The target, an Hsp20/alpha crystallin family protein from a Calditrichota bacterium: MTDPKHHSLKPATSTSLQLISPVRADLLPRPRYYLVPEVEIIATAQEILLIIDMPGVPDEWLDVVLDRDQLTVEGIVRMPAEIAANERHFFAFRRQFRIEESIDRRKVSGSFRDGELRIHLPRQDGAKPVKIRIK

The starting binder, a nanobody of 120 residues: QVQLQESGGGSVQAGGSLRLSCVASGSTSRIIARDWYRQAPGKQRELVAGINSKGSTDYGDFVKGRFTISRDNAKNTVYLQMDSLKPEDTAVYYCAAIVLDRRGVVTLYWGHGTQVTVSS

Here is the predicted structure of the unmutated complex.
Amino acid sequence: MTDPKHHSLKPATSTSLQLISPVRADLLPRPRYYLVPEVEIIATAQEILLIIDMPGVPDEWLDVVLDRDQLTVEGIVRMPAEIAANERHFFAFRRQFRIEESIDRRKVSGSFRDGELRIHLPRQDGAKPVKIRIK
Amino acid sequence: QVQLQESGGGSVQAGGSLRLSCVASGSTSRIIARDWYRQAPGKQRELVAGINSKGSTDYGDFVKGRFTISRDNAKNTVYLQMDSLKPEDTAVYYCAAIVLDRRGVVTLYWGHGTQVTVSS
Repeated sequence: MTDPKHHSLKPATSTSLQLISPVRADLLPRPRYYLVPEVEIIATAQEILLIIDMPGVPDEWLDVVLDRDQLTVEGIVRMPAEIAANERHFFAFRRQFRIEESIDRRKVSGSFRDGELRIHLPRQDGAKPVKIRIK
Repeated sequence: QVQLQESGGGSVQAGGSLRLSCVASGSTSRIIARDWYRQAPGKQRELVAGINSKGSTDYGDFVKGRFTISRDNAKNTVYLQMDSLKPEDTAVYYCAAIVLDRRGVVTLYWGHGTQVTVSS
């Protein structure tokens, strides 16, 4: 894969982590209408995977932030010129998730391609359940 | 493809009321917003009201609480209730639909328009 759409966590000294940053955040359109993205959650013993569908969001208008235990996803949809001239009609996908304490926040990662955001939430070692079955 | 048809226009005296309707047909499942615009002769087309797929509404500043947008999803219809009409509301009123498809392409569809005339 040669596409620069993959993003890694860049830890900071603050309590918030910018998983994916928009390009030129100061020039982003201001959304007036919010859409709730479709989300699929896949949980295994090793991780929780969030698959978030945000069609029409360009890479440069996607913002994914983990602040303490709150994961916030916001992606602004690119609009046709006749709608974009009226800032009242910009749409954004927005969703917030509360991240369990069992998640190793230092290992959280995300990637975005073709309107699909994937967020990997690895569980901490020792948080994996031990199952004992008696038959 | 989306087709839109307005109805309910006509002439009323100032202070009167009208209810406009816009029926959508065709491939309507991906409509993310339904809007009303108006255009008076010699003026630019301006937003009157909009309603998104979640039911959130927005209004042009000139509306000042006089108009209400609503919808009936079973009939694929949006309405514009227009109360306390003024002569300055005289215009052709257009409905529009904003479609966002699975590939992320946004398309704007327009109705034919319906005349509203408010006499003093």

The site was a largely hydrophobic surface of the target, made up of strand residues such as Y33, F91 and F93, loops bearing R32, P55, V77, M79 and P80, and a helix carrying I83. The nanobody met F91 with CDR1, the area around R32 and Y33 with CDR2, and the nonpolar stretch from V77 to I83 with CDR3. Numbering runs sequentially along each chain and follows no antibody scheme.

All structures and outcomes here were computed, with each swap judged at a predicted interface and nothing measured. Each step was made on the best design so far, the incumbent, and compared with it.

The first step was L100D, in CDR3, where the binder's leucine lay against the target's V77 and F93. Computed binding went down sharply, and the variant could not be placed on the target with confidence. Aspartate has a branched shape much like leucine's, but it carries a charge that is costly to take out of water. Valine and phenylalanine offer nothing to compensate, which probably explains the loss.

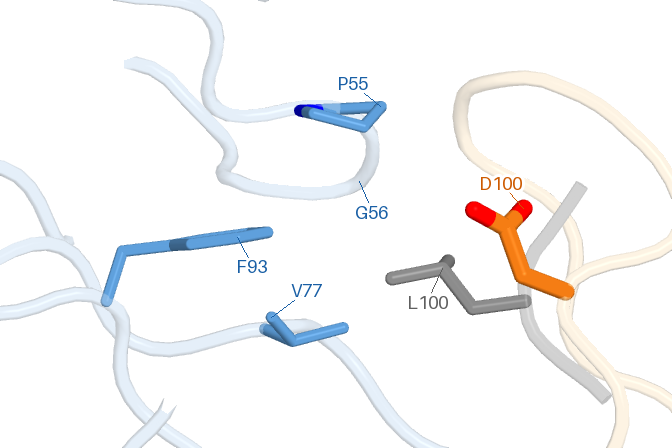
L100D laid onto the earlier design's pose near the target's P55, G56, V77 and F93, with the old side chain gray, the new one orange and target residues blue. These views use one predicted model apiece and draw its polar contacts as dashes; the text follows the consensus of the predictions, so the two can differ.

Next came D58F in CDR2. The binder's aspartate touched the target's R32 and Y33 and formed a salt bridge with the arginine. The swap was predicted to leave binding about the same, so the starting design stayed. The phenylalanine kept both neighbors and also reached the target's R88. Aromatic rings can lie against arginine and tyrosine, and that packing may have roughly repaid the lost salt bridge.

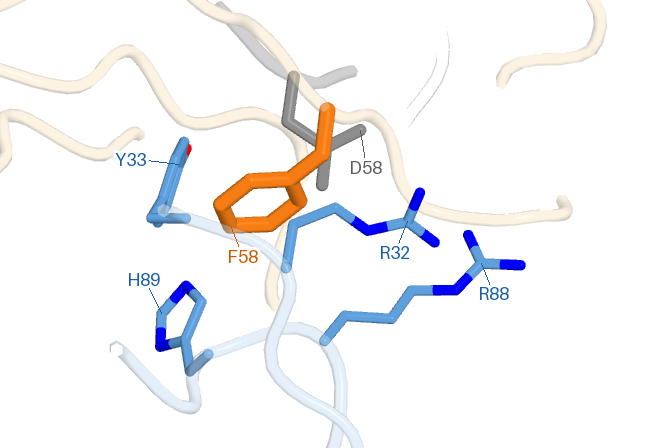
D58F with the target's R32, Y33, R88 and H89.

G104L added a side chain in CDR3, at a glycine that only grazed the target's P55 and G56. Computed binding fell steeply, and no reliable pose emerged. A glycine with little contact can look like free space, but it may be letting the loop pass close to the target, or turn in a way other residues find difficult.

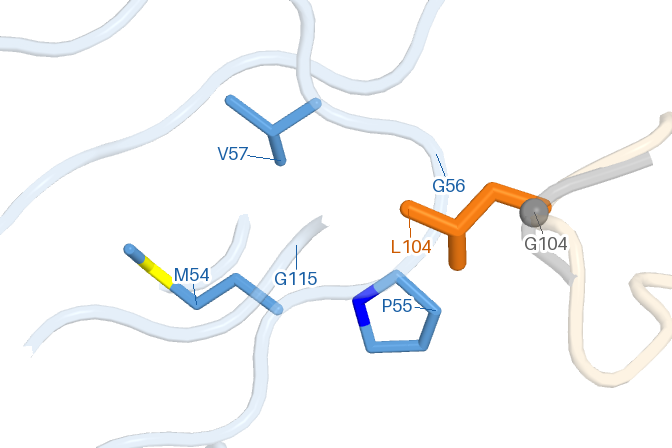
G104L laid onto the earlier design's pose, with the target's M54, P55, G56, V57 and G115.

In the same loop, R102H replaced an arginine that made only glancing contact with the target's P55. Predicted binding hardly moved, and the swap was not kept. The histidine brushed P55 just as lightly, suggesting that neither the length nor the charge of the arginine mattered much to the interface.

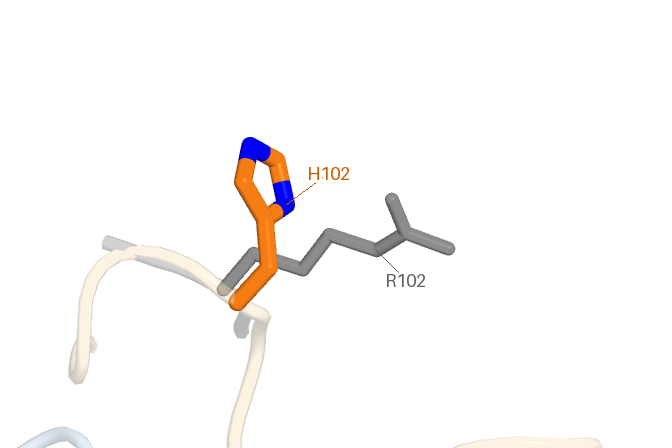
R102H, with no target residue near enough to be drawn.

The following step combined D35E in CDR1 with G50E in CDR2. The binder's D35 had been at the fringe of the target's H89, and G50 at the fringe of its Y33. Together the swaps left computed binding essentially level, and neither was adopted. Yet E35 now packed against H89 and hydrogen-bonded to it, and E50 did the same with Y33. A carboxylate gives up good bonds to water when it enters an interface, so the new ones may only have covered that cost.

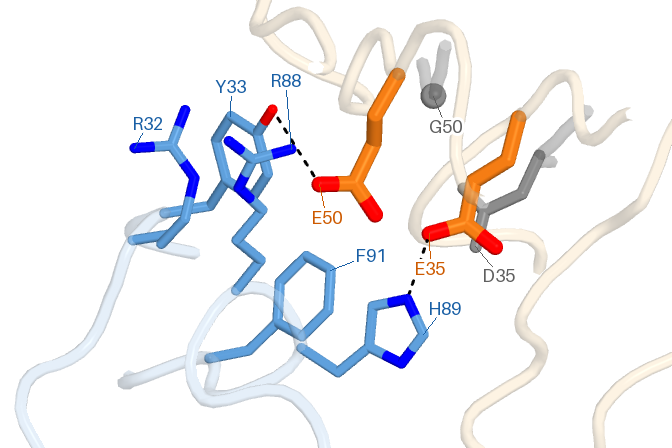
D35E and G50E with the target's R32, Y33, R88, H89 and F91.

G104D returned to the binder's glycine beside the target's P55 and G56, this time with a small acidic residue. It was predicted to impair binding severely, and the model gave no dependable complex. With an oily side chain and a charged one faring alike, the likelier problem was having a side chain there at all.

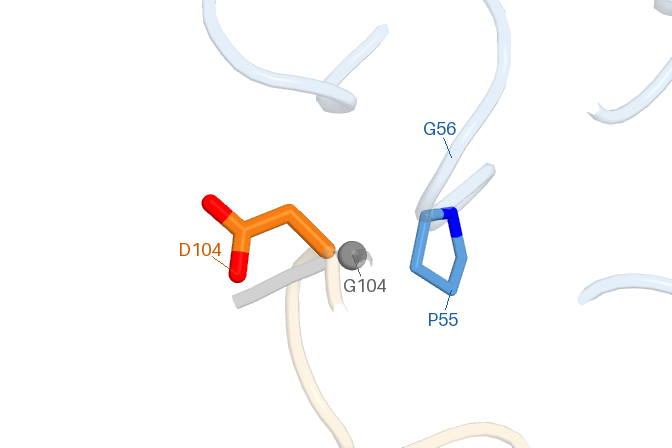
D104 in the G104D variant, with the target's P55 and G56.

D101M exchanged a CDR3 aspartate, which skimmed the target's P55, for a flexible nonpolar residue. Computed binding went down, and the pose became uncertain. So faint a contact does not explain the result. The aspartate may have helped shape the binder's own loop, as this residue often does in turns.

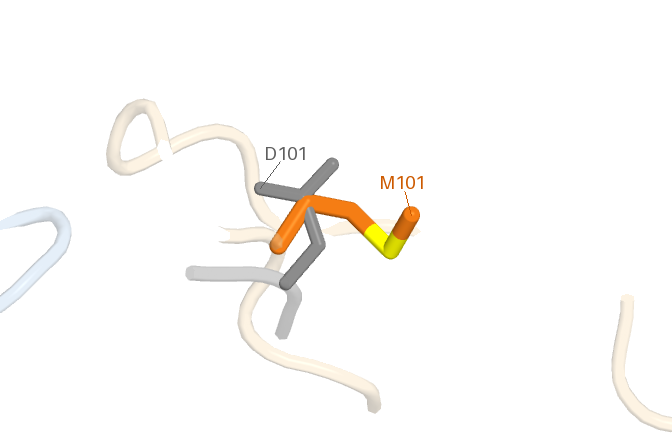
D101M, with no target residue within drawing range.

With V106L, a CDR3 valine resting on the target's M79 and P80 grew by one carbon. This was predicted to impair binding, and the variant had no trustworthy pose. Leucine suits such nonpolar neighbors chemically, so the difficulty may have been accommodating its different shape in the starting design.

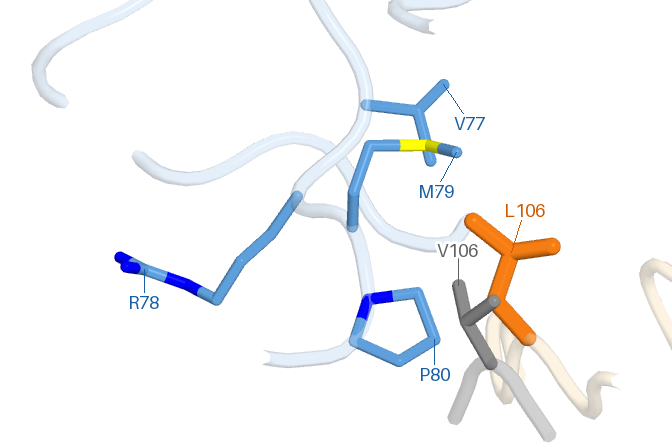
V106L with the target's V77, R78, M79 and P80.

G50D then put an aspartate in place of the CDR2 glycine that lay just within reach of the target's Y33. There was no real change in computed binding, and the starting design remained the incumbent. D50 packed on Y33, hydrogen-bonded to it and formed a salt bridge with the target's R88. Elsewhere, the binder's D35 and I98 gained contact with H89, and its L47 with R88. As with glutamate, the price of burying a charge may have offset a richer set of contacts.

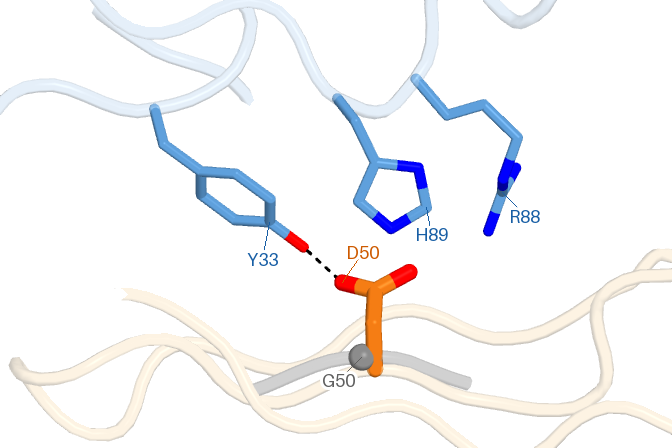
G50D with the target's Y33, R88 and H89.

A33S added a hydroxyl to a CDR1 alanine that sat against the target's F91. Computed binding went up, and this variant became the incumbent. The serine sat against F91 too, so the contacts at this step did not account for the gain. One possibility is that it stayed small enough to fit beside the ring while offering a polar group toward the target's nearby R88.

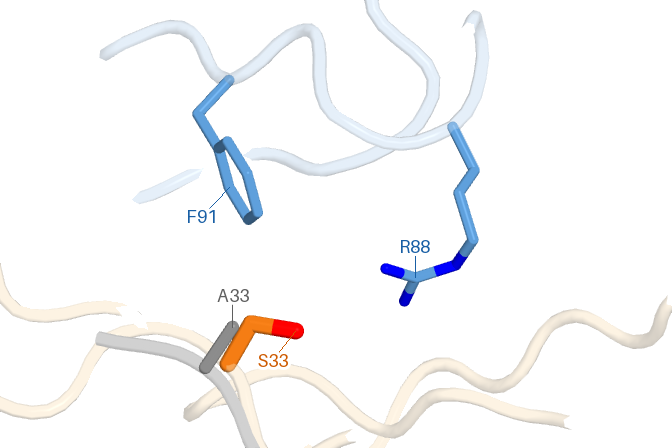
A33S with the target's R88 and F91.

On the design carrying S33, T57W placed a large ring in CDR2, where the threonine had only a marginal contact with the target's Y33. Binding was predicted to stay much as it was, and the swap was dropped. The tryptophan found no consistent partner on the target. It probably pointed into solvent, where added bulk contributes little.

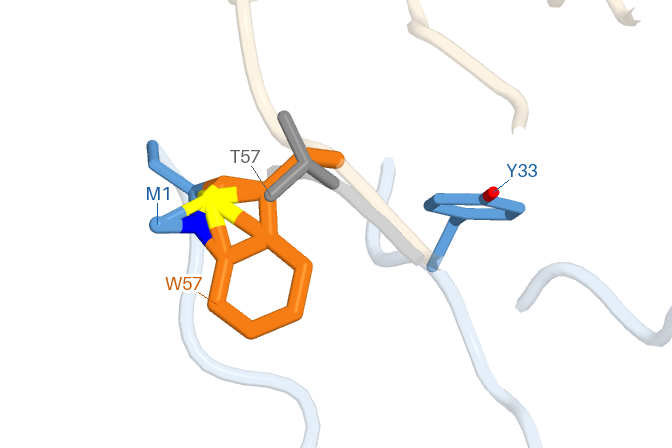
T57W with the target's M1 and Y33.

D101M was tried again on this incumbent, in which the binder's aspartate still just brushed the target's P55. Computed binding dropped heavily, once more without a convincing pose. A loss in two backgrounds strengthened the inference that D101 served the binder's loop in a way its target contacts did not reveal.

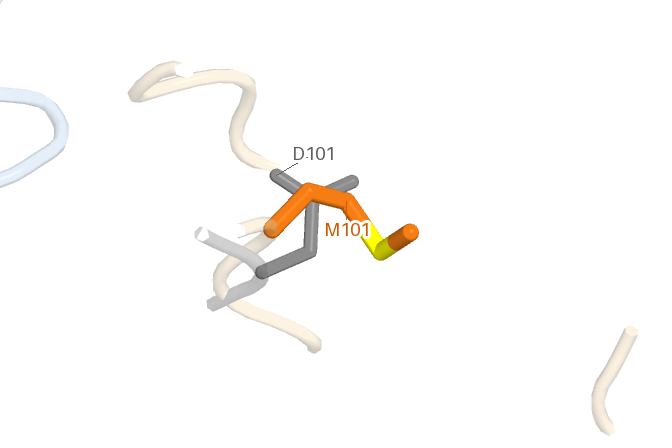
D101M in the design carrying S33, with no target residue close enough to show.

D58W replaced the CDR2 aspartate whose contact in this incumbent was its salt bridge to the target's R32. The swap was predicted to impair binding greatly, and the complex could not be modelled with confidence. Loss of the charge alone is an incomplete explanation, because phenylalanine had been tolerated. The larger indole may not have fitted, or the salt bridge may have mattered more once S33 was present.

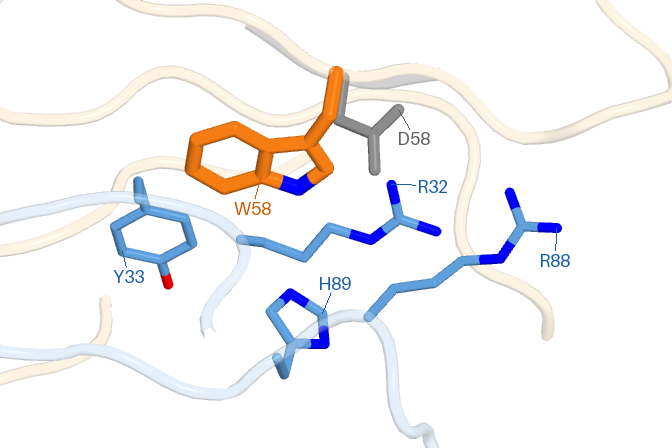
D58W with the target's R32, Y33, R88 and H89.

Also in CDR2, N52I changed an asparagine that lay against the target's Y33. Computed binding rose, and the incumbent now carried both A33S and N52I. The isoleucine kept the contact with Y33 and extended to the target's F91, while the binder's D58 gained a hydrogen bond to Y33. A branched hydrocarbon probably suited the space between two aromatic rings better than a polar amide, and it tied together two parts of the site.

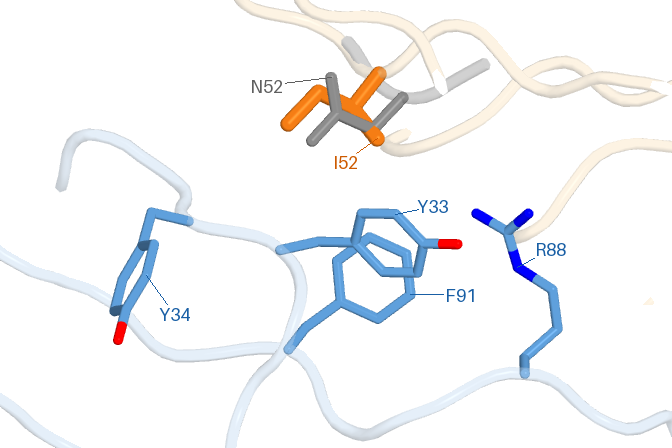
N52I with the target's Y33, Y34, R88 and F91.

G104Y introduced an aromatic residue at the CDR3 glycine that passed lightly over the target's P55 and G56. Down went computed binding, by a wide margin. The tyrosine lay against the target's D114, and contacts shifted across the interface. The binder's S56, I98 and L108 picked up the target's Y33, M79 and E82, respectively, but its I32 lost packing on L35, S33 on F91 and D58 on Y33. This suggests that making room for a side chain displaced the whole nanobody, in keeping with the other swaps at this glycine.

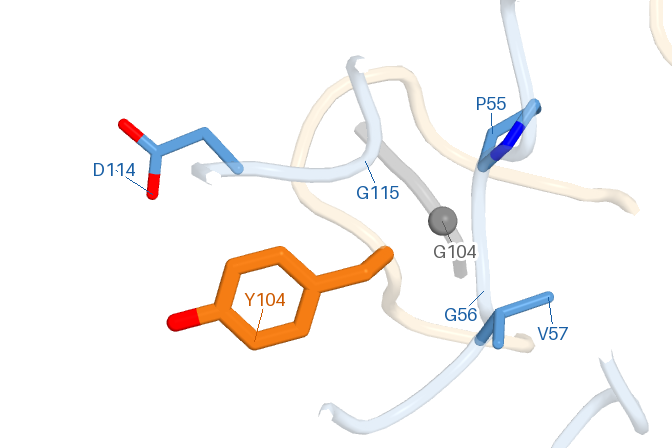
G104Y with the target's P55, G56, V57, D114 and G115.

Another step paired G50T with V106L. In the incumbent, the binder's G50 scarcely reached the target's R88, and V106 rested on M79 and P80. The pair was predicted to improve binding, and both swaps were carried forward. T50 packed on the target's Y33 and hydrogen-bonded to R88, L106 added V77 to its contacts with M79 and P80, and the binder's D58 regained packing on R32.

Threonine may have filled the gap at position 50 without the cost of burying an acid, while leucine covered more of the nonpolar patch. Neither can take the credit alone, since G50T was never tried by itself. V106L had lowered computed binding in the starting design, so its fit here may have depended on T50 or on the swaps already adopted.

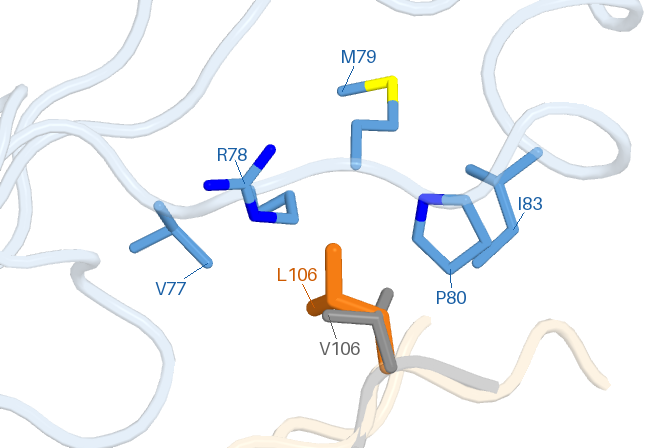
V106L, from the step pairing it with G50T, with the target's V77, R78, M79, P80 and I83.

L108V shortened a CDR3 leucine that touched the target's helix at I83 and N86. Computed binding went down a long way. The valine held on to I83 but no longer reached N86. The binder's framework residue Y37 also lost its hydrogen bond to the N86 backbone, I98 came off the target's F91, and K54 moved from Y34 to V36. The leucine's reach probably helped seat the helix against the nanobody, so removing one carbon had effects well beyond it.

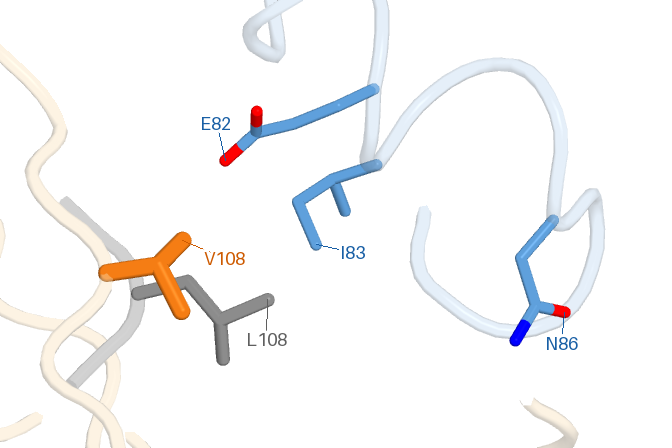
L108V with the target's E82, I83 and N86.

In CDR1, I32M replaced an isoleucine nestled against the target's L35 and F91. The predicted result was a large loss of binding, with no well-defined pose. Methionine is also hydrophobic, but it is longer, unbranched and more flexible, so the compact shape of isoleucine was probably what this spot required.

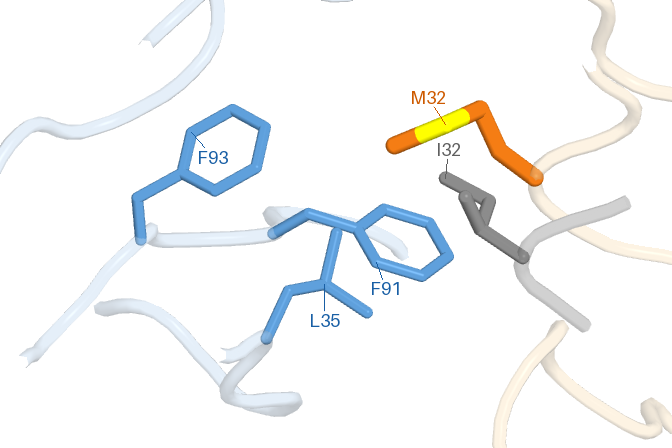
I32M with the target's L35, F91 and F93.

The best design overall carried A33S, G50T, N52I and V106L. Its computed binding was far above that of the start, and its interface was predicted with confidence.

Its sequence: QVQLQESGGGSVQAGGSLRLSCVASGSTSRIISRDWYRQAPGKQRELVATIISKGSTDYGDFVKGRFTISRDNAKNTVYLQMDSLKPEDTAVYYCAAIVLDRRGVLTLYWGHGTQVTVSS

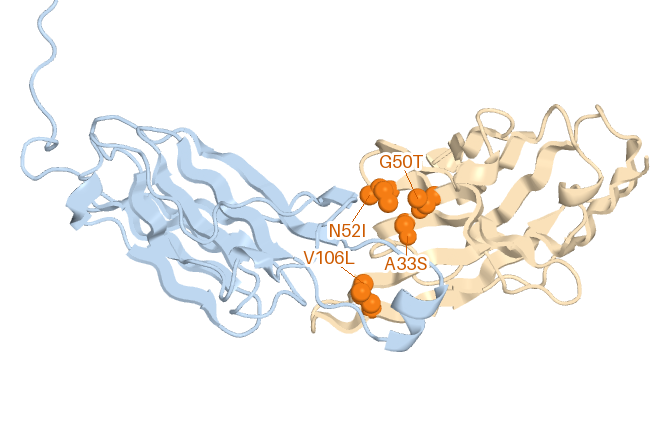
The whole final complex, with the target pale blue, the binder pale orange and the side chains that differ from the start as orange spheres.

For this target, the predictions favor well-fitted, branched hydrophobic residues over the nonpolar surface. In the best design, the binder's I32, I52 and I98 gathered around the target's F91, with I52 also on Y33. L100 covered P55, V77 and F93, and L108 met I83 and N86. L106 lay on V77, M79 and P80, though leucine there was favored only alongside the other adopted swaps.

Near the target's R88, the predictions favor small, neutral hydroxyl residues at binder positions 33 and 50. Both hydrogen-bonded to that arginine in the final model, while the binder's D35 supplied a salt bridge. D58 paired with the target's R32 and hydrogen-bonded to Y33, although phenylalanine had served about as well in the starting design. The framework contributed too, with Y37 and W110 on the target's N86 and the L47 backbone bonded to E87. The binder's E46 sat near the like-charged E87, a possible repulsion that went untested.

The predictions argue for keeping the binder's G104 and D101, however slight their contacts, and for avoiding a charge at 100, tryptophan at 58, methionine at 32 and a shorter side chain at 108. Acids at 50 and the swaps at peripheral positions 57 and 102 brought no computed gain.